Antibody substitutions at an arginine-rich site on a bacterial pyrophosphokinase

An arginine, set in a loop between an aspartate and a second arginine, was the most distinctive residue of this site on 2-amino-4-hydroxy-6-hydroxymethyldihydropteridine pyrophosphokinase from Bacteroidota. The binder was an antibody Fv, whose heavy chain (HC) and light chain (LC) are each numbered sequentially here. All the structures and binding effects described were predicted by computation, and none was measured.

Target sequence: MDTHRCLLCMGSNSDGDLHLRHAREALTDAFPGIHFGMLMITDAVGSTYRSPFYNQLAVFSTDLPPEYIHRRCKKIEREEGRSREDKRTGIVKLDIDLLKYDRRILKKEDMKRDYILEGIKGM

Starting design: VH: EVQLVQSGAEVKKPGSSVKVSCKASGYTFTKYWMHWVRQAPGQGLEWIGEIDPKDDETKYNQKFKDRATLTVDKSTSTAYMELSSLRSEDTAVYYCARSESWISPKPFDVWGQGTLVTVSS VL: DIQMTQSPSSVSASVGDRVTITCKASQSVEILFAWYQQKPGKSPKLLIYKADTLESGVPSRFSDSGSGTDFTLTISSLQPEDFATYFCQQDNDYPLTFGGGTKVEIK

That arginine, target R103, began in salt bridges with HC E50 and LC D91, with LC Y94 lying against it. On a nearby strand, target R5 met HC W33, E50 and E57. HC W102 and I103, in CDR-H3, covered a largely nonpolar patch including target C6, L7, V59 and I120, while LC N92 and D93 held target R104.

The first design, HC F108L, ranked level with the start. Neither side chain at this CDR-H3 position kept up a contact with the target. Small shifts elsewhere, including a new backbone hydrogen bond from HC W102 to target K100 and the loss of LC L96 against target R103, brought no net benefit. The starting design remained the current lead.

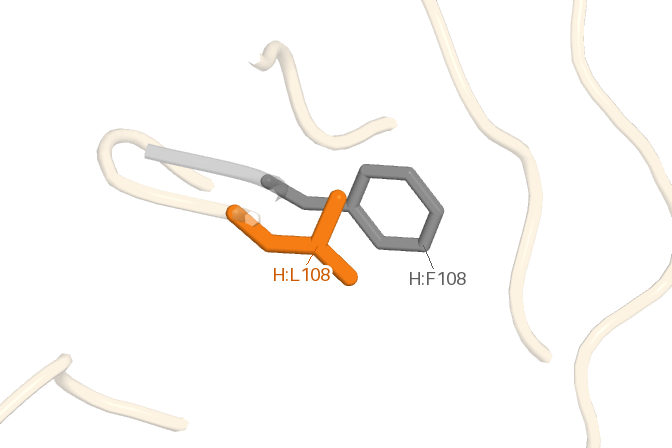
HC F108L, with no target residue near enough to draw; close-ups show the old side chain in gray, the new one in orange and target residues in blue. In every panel, a dashed line is a polar contact in that particular model; a bond that most other predictions lack is treated as absent in the text.

LC N92Y + Y94A ranked far lower. In CDR-L3, N92 had made a backbone-to-backbone hydrogen bond with target R104, and Y94 had rested on target D102 and R103 while hydrogen bonding to R5 and R103. The variant could not be placed reliably on the target. Alanine offers neither ring nor hydroxyl, a plausible cause, although the new tyrosine at LC 92 may have contributed.

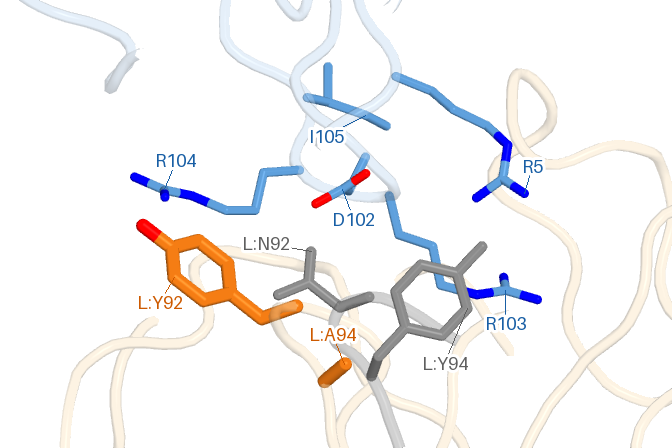
LC N92Y + Y94A beside target R5 and D102 through I105.

HC K54L + W102E was expected to be a much weaker binder. HC K54 had only grazed target M123, whereas HC W102 had spread across target R5, C6, L7, V59, K100 and D102. No dependable binding geometry emerged. I suspect the glutamate, which would bring a charge onto nonpolar surface and close to an aspartate, but the substitutions were not separated.

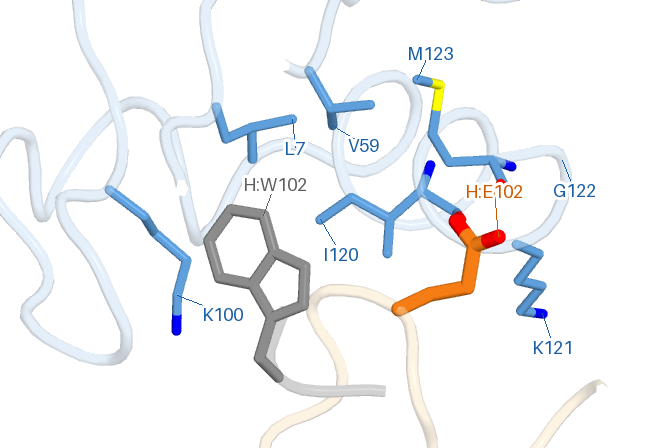
HC W102E laid onto the earlier pose, near target L7, V59, K100 and I120.

With HC W33I + LC D91S, the design ranked higher. The CDR-H1 tryptophan gave up its contact with target R5, and the CDR-L3 aspartate its salt bridge with target R103; both replacements merely brushed R103. Meanwhile HC D55 gained a salt bridge with target R5, and LC L96 came away from R103. The smaller side chains may have let R5 settle among the CDR-H2 acids, though the contacts do not fully explain the gain. Both substitutions were carried into the current lead.

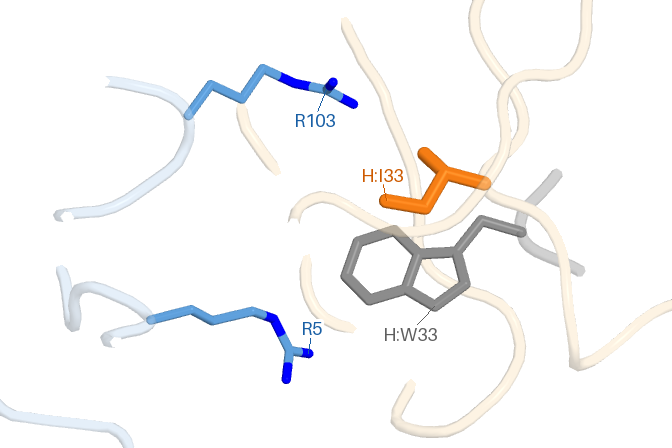
HC W33I with target R5 and R103.

HC E57F ranked higher than that design and became the current lead. The CDR-H2 glutamate had lain along target R5 and formed a salt bridge with it. Phenylalanine lost the charge pairing, kept the packing and reached target T3 as well. An aromatic face suits the flat guanidinium and long aliphatic stem of arginine, and with other binder acids nearby, covering this surface was probably worth more than another carboxylate.

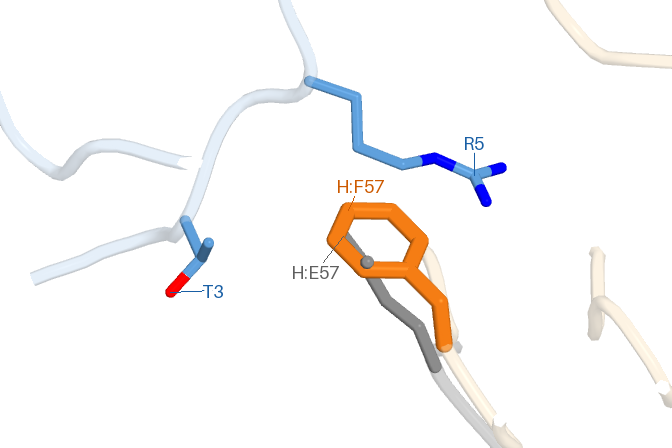
HC E57F with target T3 and R5.

LC E30D + S91E left the ranking essentially unchanged. Glancing contacts became salt bridges, from LC D30 to target K108 and from LC E91 to target R103. Charged groups must shed water to pair, and that cost may have cancelled the attraction. Neither substitution was kept.

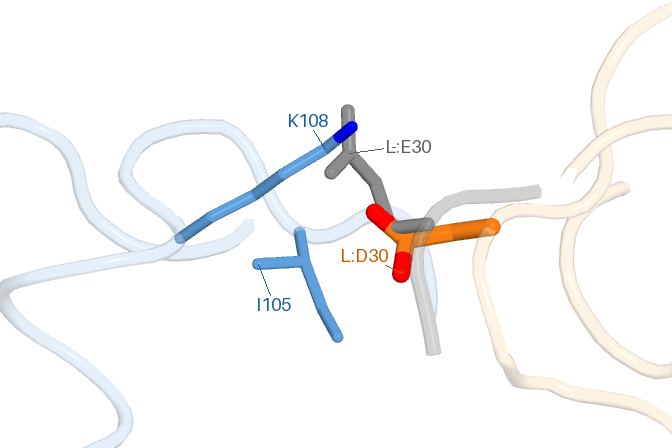
LC E30D near target I105 and K108.

The design carrying HC E50K + F57Q ranked far lower than the current lead. HC E50 had paired with target R103, and HC F57 had covered target T3 and R5. The variant's placement was too uncertain to read contacts from. Lysine would have put a positive charge in front of an arginine, while glutamine removed the recently gained aromatic surface, so both could have hurt.

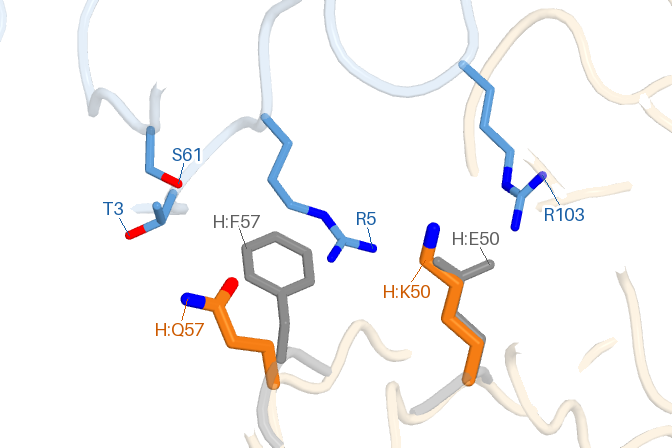
HC E50K + F57Q laid onto the earlier pose, with target T3, R5, S61 and R103.

HC K54R was expected to bind about as well as the current lead. The CDR-H2 lysine had just reached target M123, whereas the arginine came close to target R5. The like charges carried no evident penalty, perhaps because neighbouring binder acids offset them, but there was no gain either, and lysine stayed.

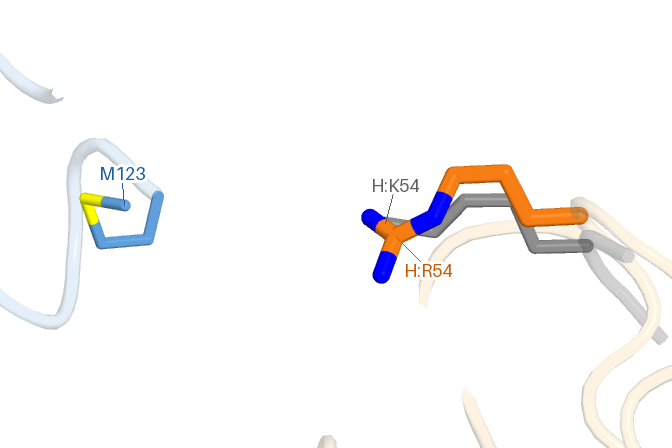
HC K54R with target M123.

LC S91W made no appreciable difference to the ranking. Despite its bulk, tryptophan had only the same marginal contact with target R103 as serine. The position seemed able to accommodate a large ring without putting it to use, and serine was retained.

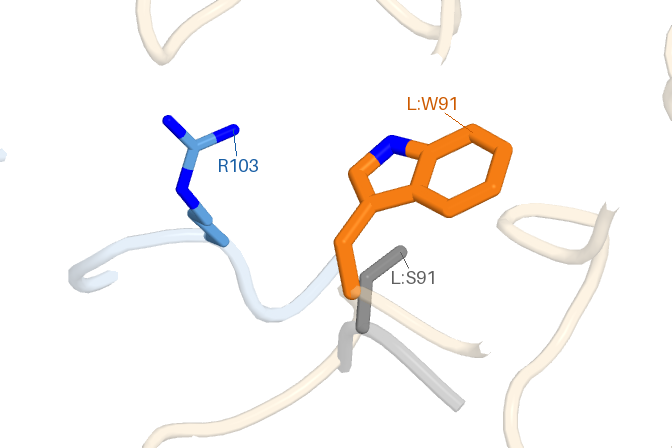
LC S91W beside target R103.

LC S91D + N92Y ranked lower. The restored aspartate lay against target R103 and regained its salt bridge, and LC L96 returned to that arginine too. At target R104, however, LC Y92 kept the packing but lost the backbone hydrogen bond, and the salt bridge from LC D93 disappeared. Tyrosine has the same backbone groups as asparagine, so the loop had probably shifted. Extra contact with R103 apparently did not compensate for a poorer fit at R104.

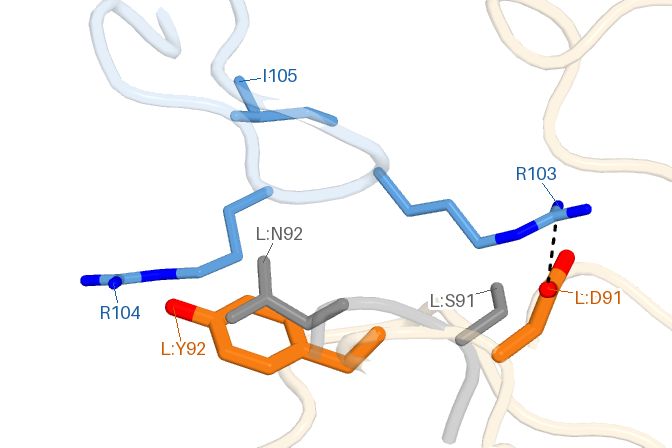
LC S91D + N92Y with target R103, R104 and I105.

HC S99Y + LC Y94N gave a design expected to be a weaker binder. The new CDR-H3 tyrosine leaned on target R103, which serine had scarcely reached. LC N94 still hydrogen bonded to R103 but no longer covered it or target D102, and HC I103 lost contact with target L7. This suggested that a hydrogen bond alone could not replace the ring at LC 94, although added bulk at HC 99 may also have displaced CDR-H3.

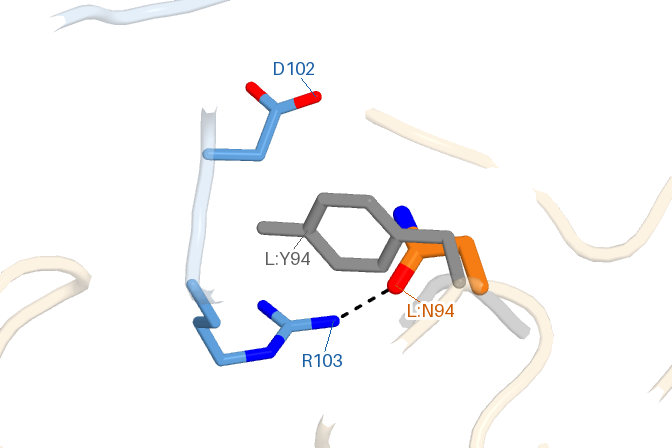
LC Y94N with target D102 and R103.

HC F108Q ranked higher and was taken into the current lead. Neither phenylalanine nor glutamine made a persistent contact with the target, so the contacts do not explain the result. This position at the base of CDR-H3 usually lies near the junction of the two variable domains, and an indirect effect on the loop is conceivable. Simply removing the ring seemed insufficient, since leucine had been neutral in the starting background.

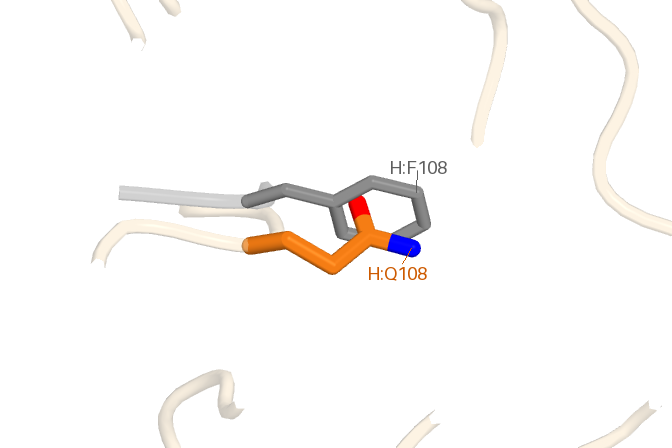
HC F108Q, with no target residue close enough to be shown.

HC F57T + LC Y94R ranked far lower. The antibody adopted a different pose, in which HC T57 had no lasting target contact and LC R94 formed a salt bridge with target D43. The aromatic contacts these positions had made with target T3, R5, D102 and R103 were gone. Losing both rings while presenting an arginine to a basic loop probably disfavored the original arrangement.

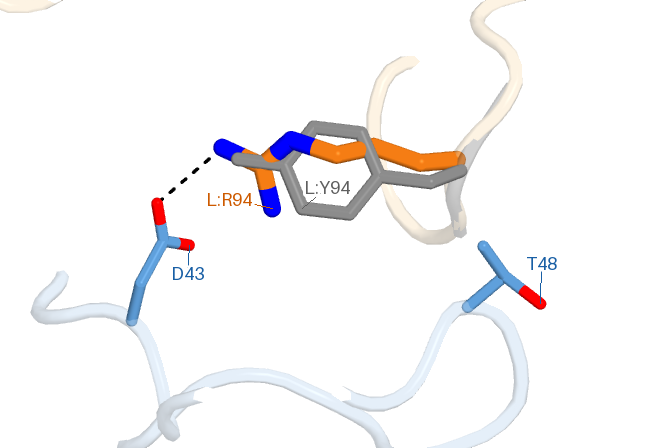
LC Y94R with target D43 and T48, the old binder laid onto the new pose.

For HC P105L, the ranking stayed about where it was. Proline had made no consistent target contact, and leucine reached target I105, a reasonable nonpolar partner. However, the backbone hydrogen bond between HC I103 and target K100 was lost. The proline may have helped shape CDR-H3 for that bond, making the exchange an even trade. It was not adopted.

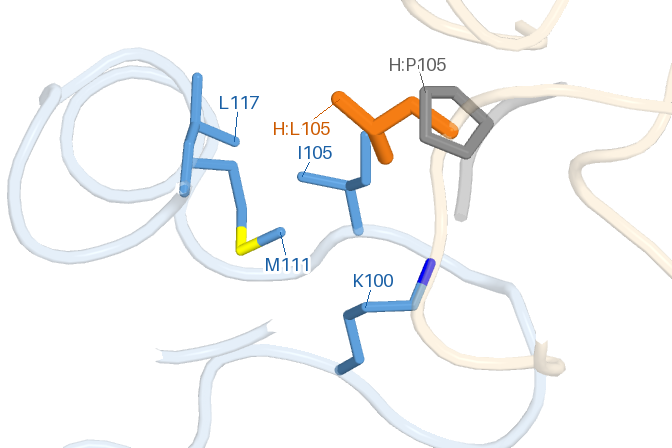
HC P105L among target K100, I105, M111 and L117.

HC H35Y + W102V ranked lower than the current lead. Tyrosine lost the faint contact that the CDR-H1 histidine had with target R103. Valine touched target R5 and R103, but gave up the tryptophan's contacts with C6, L7, V59 and D102. Elsewhere there were gains, such as HC F57 against target H4, and losses, including the hydrogen bond from LC Y94 to target R103. Valine was likely too short to span the patch, though the effect of HC H35Y could not be separated out.

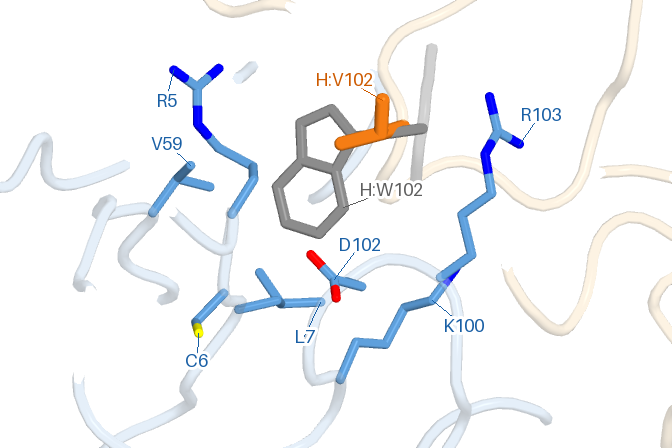
HC W102V with target R5, C6, L7, V59, D102 and R103.

HC F57Y + W102L was predicted to be a far weaker binder. Tyrosine preserved the packing against target T3 and R5 and added hydrogen bonds to their backbone, but leucine reached only R5. HC D52 no longer lay against that arginine, and the salt bridges from HC K59 to target D102 and LC D93 to target R104 were lost. With the ring at HC 57 still seated, loss of the broad indole seemed the likelier cause, although neither substitution was tested alone.

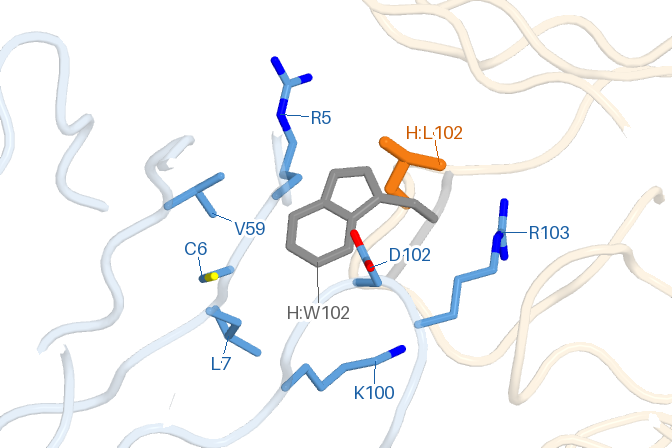
HC W102L with target R5, C6, L7, V59, K100 and D102.

The best design overall was therefore HC W33I + E57F + F108Q with LC D91S. It ranked far higher than the start, and its interface was predicted with moderate confidence.

Final design: VH: EVQLVQSGAEVKKPGSSVKVSCKASGYTFTKYIMHWVRQAPGQGLEWIGEIDPKDDFTKYNQKFKDRATLTVDKSTSTAYMELSSLRSEDTAVYYCARSESWISPKPQDVWGQGTLVTVSS VL: DIQMTQSPSSVSASVGDRVTITCKASQSVEILFAWYQQKPGKSPKLLIYKADTLESGVPSRFSDSGSGTDFTLTISSLQPEDFATYFCQQSNDYPLTFGGGTKVEIK

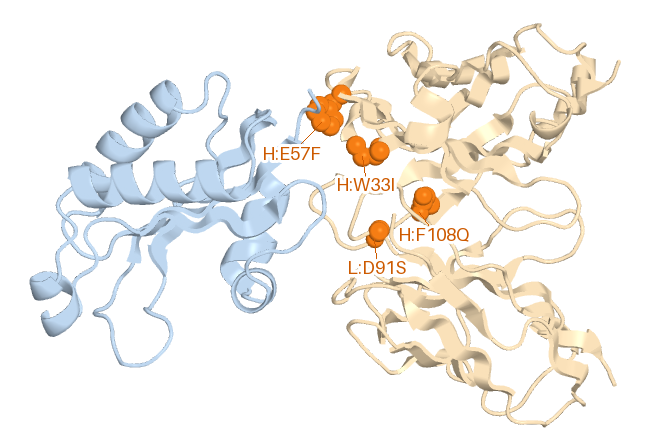
The final complex, with the target in pale blue, the binder in pale orange and the side chains that differ from the start as orange spheres.

Against this target, the predictions favored broad aromatic surfaces supported by well-placed acids. HC W102 covered the strand residues R5, C6, L7 and V59 of the target, with the aliphatic HC I103 beside it on target L7 and I120. HC F57 suited target T3 and R5 better than glutamate did, and LC Y94 offered target R103 both a ring and a hydrogen bond. Every design that replaced HC W102 or LC Y94 ranked lower, though each also carried another substitution. In the best design the target arginines all had acidic partners: HC D52 for R5, HC E50 for R103 and LC D93 for R104, whose backbone was held by LC N92.

The predictions also favored the smaller side chains at HC 33 and LC 91 as a pair, and glutamine at HC 108 for reasons the contacts left open. Additional salt bridges from LC 30 and 91 earned nothing overall. The changes to avoid, on this computed evidence, were shrinking or charging the aromatics at HC 57, HC 102 and LC 94, placing a positive charge opposite target R103, and disturbing the fit of CDR-L3 against target R104.